Mutations in a minibinder against pantoate--beta-alanine ligase

The target is pantoate--beta-alanine ligase from Ochrophyta, an enzyme of pantothenate synthesis; the sequence may cover just one domain. The site comprises a largely hydrophobic helix face, an exposed strand edge and neighbouring polar loops.

Target sequence: MYTPSHRCYVVPEGFEHLAEGKSRPGHFKGVATIVTKLFGIVQPTKAYFGQKDAMQCVLMRRLVEDLNLPPAIVVCDTVREKDGLAMSSRNAYLSQHERSAAPVVYKSLRAAEQAFCNSETSISAAELRKIVRDVLAREELIHTVEYVSVARKDTMEELEDIVQPNEGAVISLAVRLGKVRLIDNVII

The starting binder, 65 residues long: MTREEAKEIVRSLREEFDNILPPEEVDEEEIEEVLNRGADEVPVMIFELDDGSHLLVEIPDPDDN

This is the structural model for those sequences.
Amino acid sequence: MYTPSHRCYVVPEGFEHLAEGKSRPGHFKGVATIVTKLFGIVQPTKAYFGQKDAMQCVLMRRLVEDLNLPPAIVVCDTVREKDGLAMSSRNAYLSQHERSAAPVVYKSLRAAEQAFCNSETSISAAELRKIVRDVLAREELIHTVEYVSVARKDTMEELEDIVQPNEGAVISLAVRLGKVRLIDNVII
Amino acid sequence: MTREEAKEIVRSLREEFDNILPPEEVDEEEIEEVLNRGADEVPVMIFELDDGSHLLVEIPDPDDN
């Protein structure tokens, strides 16, 4: 679809400074442009996306809303292995030893979710991030925690202080387990 | 647009992105599973067309190539 003379792009603002956007410069401009072109060519009535890529889902909603595009965006829940690991083709690159450690990713998010649900009052975003990081730190095979984000559901902007029980959040992460980059999130 | 027309248009994208698989029809009850498994390291989405059919479409990764 890109000819040598291609000049027009869809440039979403505000994604480059967010967690996943920092890790992947130019990615969201590329996705926004390509998906907009596909919407124009195919003209679907609905487009379905998986929640595992939370920022992509926010981008798709903003795209159709801001540009008045016809498709309805439908976000589907993450499907998981029996041990909670989010399904991904990247999982095939994990060694047997790394694969046995991979469930720590979802466990860290579940721990923060449980802390949020068990709180009778508001809980801070910083405390939720700490819970996630502390669980991840117990696993030696996690080489890098690229980010832990506690963010608004509608924008993915980081929450500064309190996560209100009636508003919730998206808790998301990216880590390196061996050479494999894993992403995941939970919605609270 | 018809399902066959949509498939043909998406197939033409192969000239721009050599690694894109042909679009596949997906049963409605399989949508969530198919989205989460993905196709061979390439992100995917599913389009619902005018006739209510569903078409699996790869999202060409701008970071590849």
């Amino acid at each position: 679809m890109y000819t040598p003379s291609h000049r027009c792009y869809v440039v979403p603002e505000g994604f480059e400074h967010l967690a996943e956007g920092k890790s992947r410069p130019g990615h969201f401009k590329g996705v926004a442009t390509i998906v907009t072109k596909l919407f124009g060519i195919v003209q679907p009535t609905k487009a379905y996306f998986g929640q595992k890529d939370a920022m992509q889902c926010v981008l798709m909603r903003r795209l159709v809303e801001d540009l008045n595009l016809p498709p309805a965006i439908v976000v589907c829940d993450t499907v998981r292995e029996k041990d909670g690991l989010a399904m991904s083709s990247r999982n095939a690159y994990l060694s047997q030893h790394e694969r046995s450690a991979a469930p720590v990713v979802y466990k860290s998010l579940r721990a923060a979710e449980q802390a949020f649900c068990n709180s009778e009052t508001s809980i801070s975003a910083a405390e939720l991030r700490k819970i996630v990081r502390d669980v991840l730190a117990r696993e030696e095979l996690i080489h890098t925690v690229e980010y832990v984000s506690v963010a608004r559901k509608d924008t993915m902007e980081e929450l500064e202080d309190i996560v209100q029980p009636n508003e919730g959040a998206v808790i998301s992460l990216a880590v390196r387990l061996g050479k494999v980059r894993l992403i995941d999130n939970v919605i609270i | 647009m018809t399902r066959e027309e949509a498939k043909e248009i998406v197939r033409s994208l192969r000239e721009e992105f050599d690694n894109i698989l042909p679009p596949e029809e997906v049963d409605e009850e399989e949508i969530e599973e198919v989205l989460n498994r993905g196709a061979d390291e390439v992100p995917v989405m599913i389009f619902e067309l005018d006739d209510g059919s569903h078409l699996l479409v790869e999202i060409p990764d701008p970071d590849d190539n």

All structures are models, and every outcome reflects a prediction about the interface rather than a measured affinity. Each candidate is made from, and compared with, the best design so far, called the template. Mutations always refer to the binder.

1. M45A/D61E ranks about level with the template. In the binder's first strand, Met45 touches target Val35, Leu38 and Phe49, whereas alanine reaches only Phe49. Loop residue Glu61 preserves the salt bridge to target Arg24 and adds contact with His27. These, and new packing of binder Val57 against target Leu38, may offset the loss.

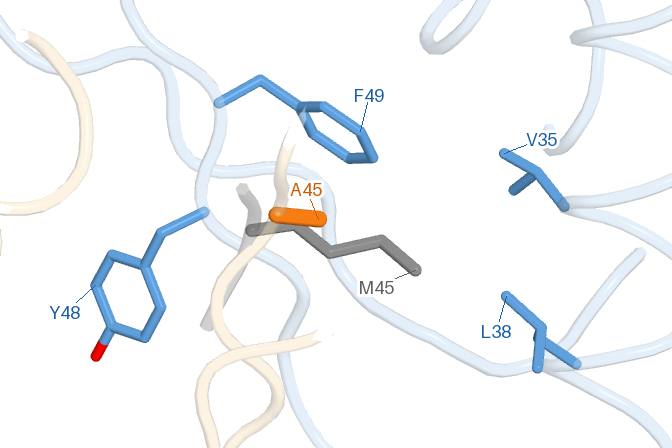
M45A beside target Val35, Leu38, Tyr48 and Phe49, with the old side chain gray, the new one orange and target residues blue. In every panel, a dashed line is a polar contact in that particular model; the text counts only contacts that most of the models share.

2. I46V/L49A is expected to be a weaker binder. Both mutations shorten first-strand side chains. Ile46 packs against target Tyr48 and pairs with its backbone, while Leu49 only grazes the target. The candidate has no reliable pose, so its contacts cannot show which change is responsible.

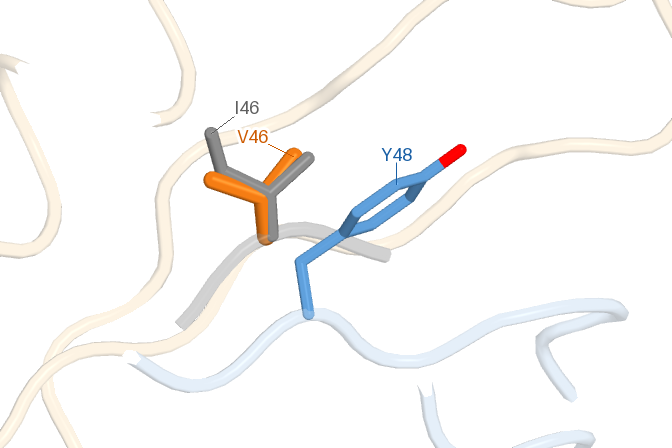
I46V next to target Tyr48.

3. I46V/D64A ranks far better and becomes the template. Val46 retains the backbone pairing and packing with target Tyr48, as suits a strand-favoring residue. In the binder's tail, Asp64 has no steady contact, and alanine just brushes target Met1. The binder's first helix gains packing on target Ile41 and Val42. Neither mutation is isolated, but valine's success here suggests that L49A harmed candidate 2.

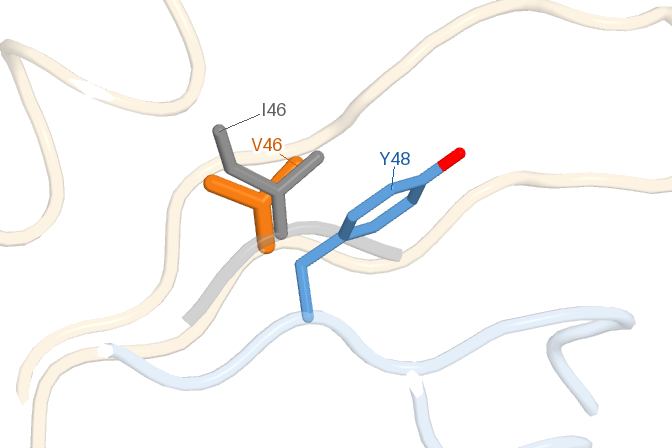
I46V and the neighbouring target Tyr48.

4. N36A/V46A is predicted to be a much weaker binder. In the template, Asn36 of the second helix lies against target Val79 and Met87, hydrogen-bonding to the latter's backbone, while Val46 rests on Tyr48. Alanine offers no side-chain hydrogen bond and little packing surface. Either loss could matter, and no dependable pose emerges.

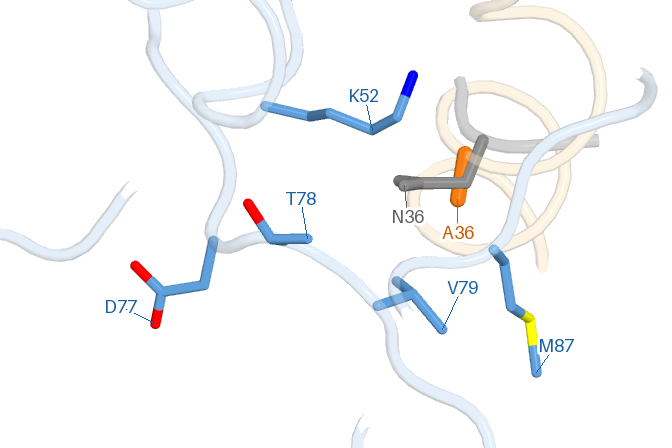
N36A among target Lys52, Asp77, Thr78, Val79 and Met87.

5. F17H leaves the ranking essentially unchanged. Phe17, in the loop after the binder's first helix, touches target Met1, Ile34, Lys37, Leu38 and Ile41. Histidine gives up Leu38 and Ile41 but meets Tyr2 and hydrogen-bonds to Lys37 and the Met1 backbone. Polar bonds apparently compensate for lost hydrophobic contact, and the template stays.

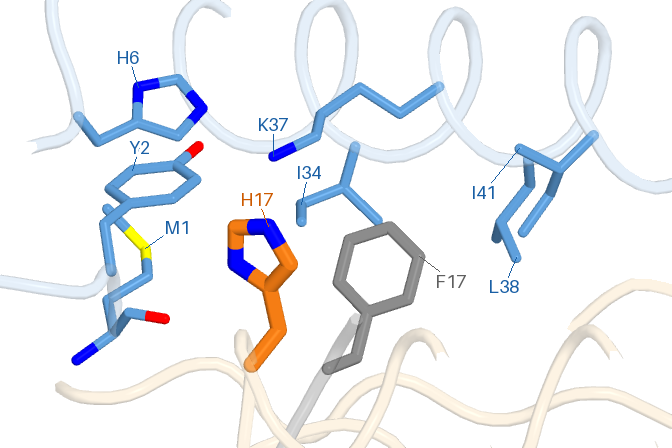
F17H near target Met1, Tyr2, Ile34, Lys37, Leu38 and Ile41.

6. E16W/F47L ranks worse. In the first helix, tryptophan replaces Glu16's salt bridge to target Lys37 and packing on Ile41 with contacts to Met1 and Thr3. In the first strand, Phe47 spans target Leu38, Phe39, Val42, Pro44 and Ala47; leucine no longer reaches Leu38 or Phe39. An underfilled hydrophobic patch, the lost charge pair or both may be the cause.

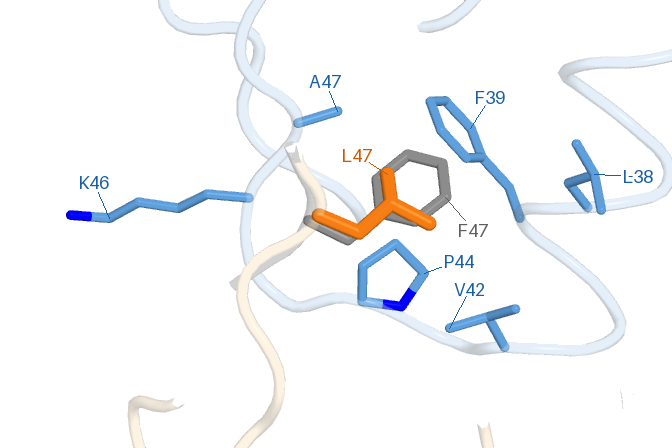
F47L against target Leu38, Phe39, Val42, Pro44 and Ala47.

7. With M45F/V46M, the design is expected to be a far weaker binder. These strand positions normally meet target Val35, Leu38, Phe49 and Tyr48. A rigid ring at 45 and a longer, unbranched chain at 46 might disturb the strand pairing, but the model finds no trustworthy pose to confirm this.

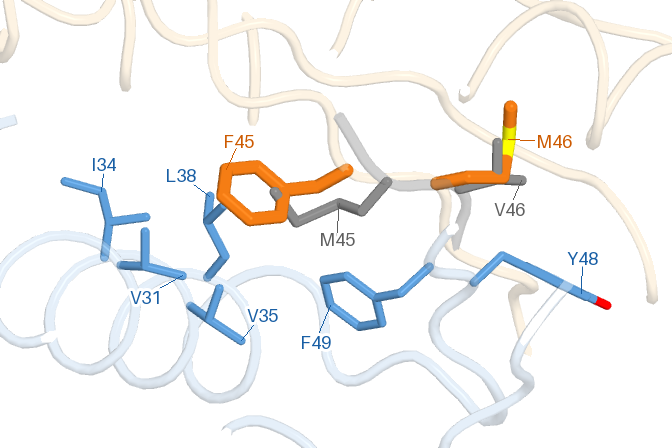
M45F/V46M facing target Val35, Leu38, Tyr48 and Phe49.

8. E41A/P43T ranks far below the template. Glu41, in the loop before the binder's first strand, forms salt bridges with target Arg90 and Arg181 and a backbone hydrogen bond to Arg24. Alanine merely skims Arg90. Thr43, like proline, hardly touches target His27, Val31 and Gln56. Removing an acid from this basic patch is a plausible cause, although proline's rigidity is lost too.

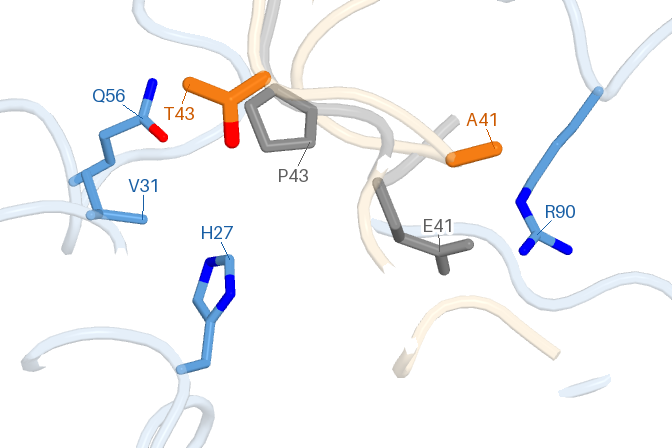
E41A/P43T near target His27, Val31, Gln56 and Arg90, with the old binder laid onto the new pose.

9. P43I is expected to be a weaker binder. Isoleucine makes the same marginal contacts as proline with target His27, Val31 and Gln56, so local packing does not explain the result. Proline restricts the backbone and may hold this binder loop in a useful shape.

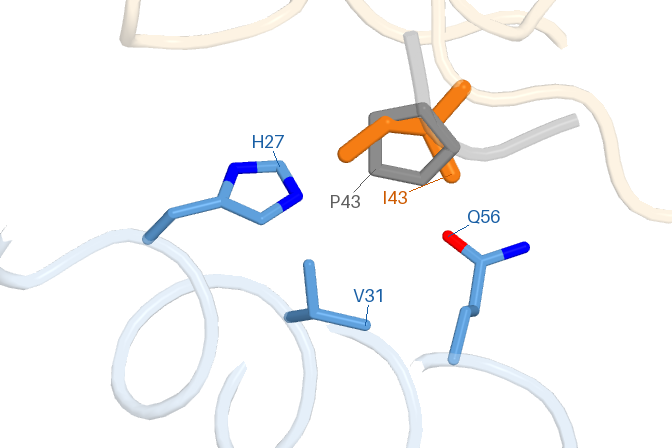
P43I beside target His27, Val31 and Gln56.

10. I31V makes no clear difference to the ranking and is not retained. Both side chains pack against target Tyr48 from the binder's second helix, suggesting that isoleucine's extra carbon is dispensable. Binder Asn36 loses contact with target Met87 without evident cost.

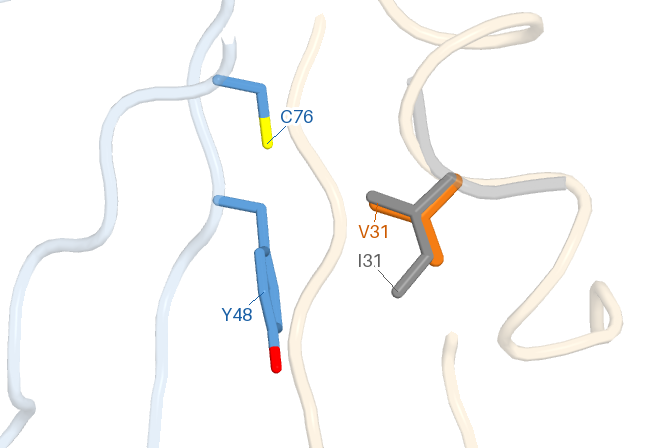
I31V with target Tyr48 and Cys76.

11. For D40E/P62S, the ranking is much worse. Asp40, in the loop before the first strand, forms a salt bridge with target Lys52 and a hydrogen bond with Ser88. The longer glutamate abandons both, bonding instead to Arg90 and Arg24. In the tail, serine loses Pro62's packing on target Gly30 and Val31. The acid's length may matter, but its effect cannot be separated from the proline's.

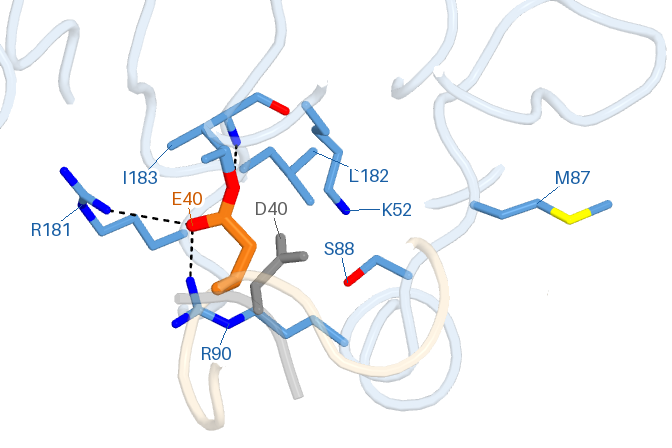
D40E among target Lys52, Ser88, Arg90, Arg181 and Ile183.

12. F17H/D63S is expected to be a stronger binder and replaces the template. His17 again sheds packing on target Leu38 and Ile41 and hydrogen-bonds to Lys37. In the tail, Asp63 bonds to target His27, whereas serine lies loosely near Tyr2, Pro25, Gly26, His27 and Gly30. Since F17H alone is neutral, the gain probably comes from D63S or the pairing. A small, uncharged residue may let the tail settle, though serine's faint contacts do not establish this.

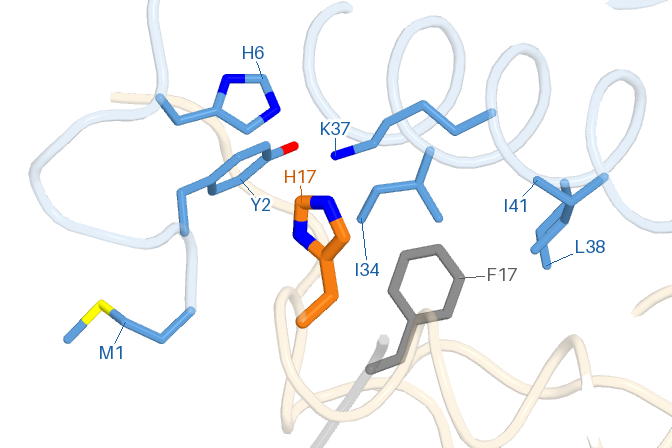
F17H alongside target Met1, Tyr2, Ile34, Lys37, Leu38 and Ile41.

13. L49Q ranks worse than the new template. Both leucine and glutamine make only glancing contact from the first strand with target Val42 and Thr45. Farther away, binder Pro62 and Ala64 lose their hold on target Tyr2. Together with candidate 2, this suggests that leucine supports the binder's own fold.

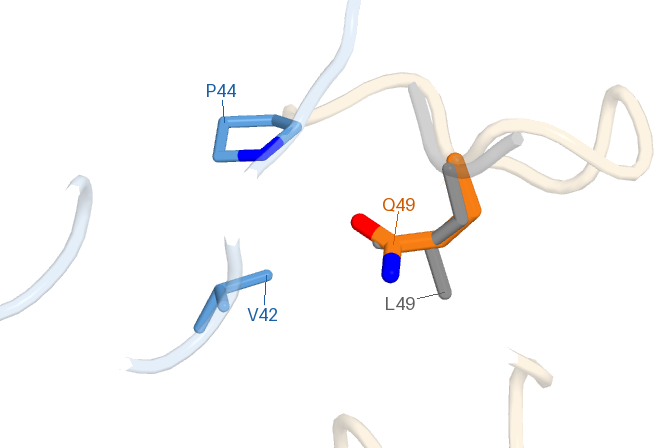
L49Q near target Val42 and Pro44.

14. P43E/M45F is predicted to be a far weaker binder. Loop residue Pro43 packs on target His27 in this template, while glutamate only grazes it and forms no salt bridge with nearby Arg24. Phe45 adds target Ile34 and Leu38 to methionine's partners, Val35 and Phe49, yet binder His17 loses Lys37. The ring may crowd the interface, or the missing proline may loosen the loop.

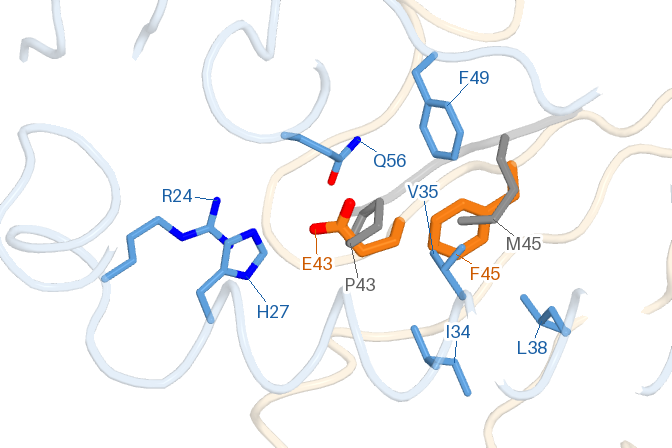
P43E/M45F with target Arg24, His27, Ile34, Val35, Leu38 and Phe49.

15. I9V/P43I ranks worse. In the first helix, Val9 keeps isoleucine's contact with target Ile41 and adds Val42. Ile43 still touches target His27, but binder Gly38 and Ala39 lose hydrogen bonds to target Ser89, and Asp40 loses its Lys52 salt bridge. This fits the idea that proline organizes the loop.

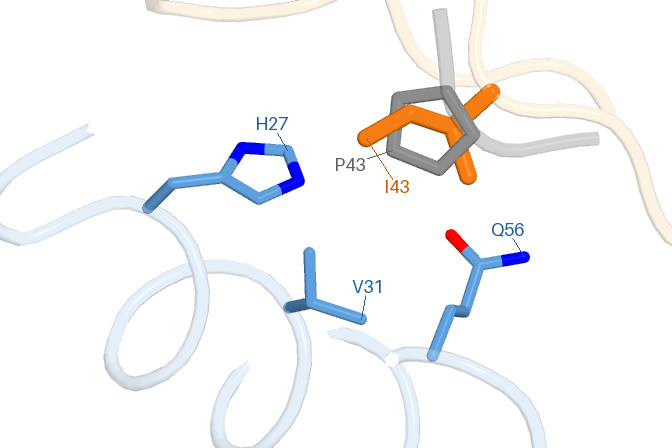
P43I next to target His27, Val31 and Gln56.

16. I9V alone is expected to be a stronger binder and is carried forward. Valine touches both target Ile41 and Val42, where isoleucine meets only Ile41, perhaps because the smaller side chain lets the first helix sit closer. The comparison also assigns candidate 15's decline to P43I.

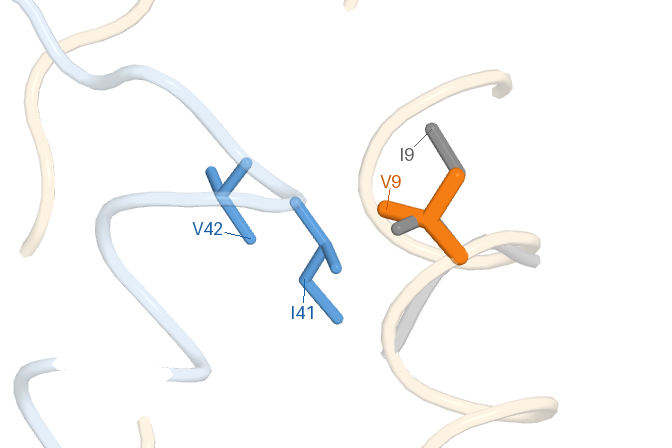
I9V against target Ile41 and Val42.

Candidate 16 is the best design overall. It carries I9V/F17H/I46V/D63S/D64A, ranks far better than the start and has a confidently predicted interface.

Final sequence: MTREEAKEVVRSLREEHDNILPPEEVDEEEIEEVLNRGADEVPVMVFELDDGSHLLVEIPDPSAN

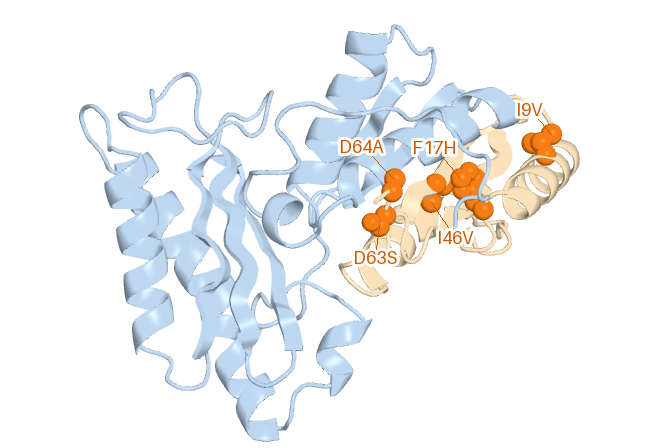
The final complex, with the target pale blue, the binder pale orange and side chains that differ from the start as orange spheres.

The predictions favor a binder strand that pairs with the target's edge, through Val46 at target Tyr48 and Glu48 at target Thr45 and Lys46. Beside it, the target's hydrophobic surface appears to suit flexible Met45, aromatic Phe47 and compact Val9 from the binder. Binder positions 17 and 31 are tolerant, accepting phenylalanine or histidine and isoleucine or valine, respectively.

Around the polar loops, the favored binder residues are Asn36, which bonds to the target backbone, short acidic Asp40 opposite target Lys52, and Glu41 opposite target Arg90. Binder Glu16 likewise complements target Lys37. In the tail, the best design keeps Pro62 and has small, uncharged residues at 63 and 64. Most of these preferences rest on paired mutations and remain tentative.

The predictions argue most directly against replacing binder Pro43 or making Leu49 polar, although neither has extensive target contact. Less certainly, they disfavor phenylalanine at 45, alanine or methionine at 46, a smaller residue at 47, and lengthening Asp40 or removing the charge of Glu41.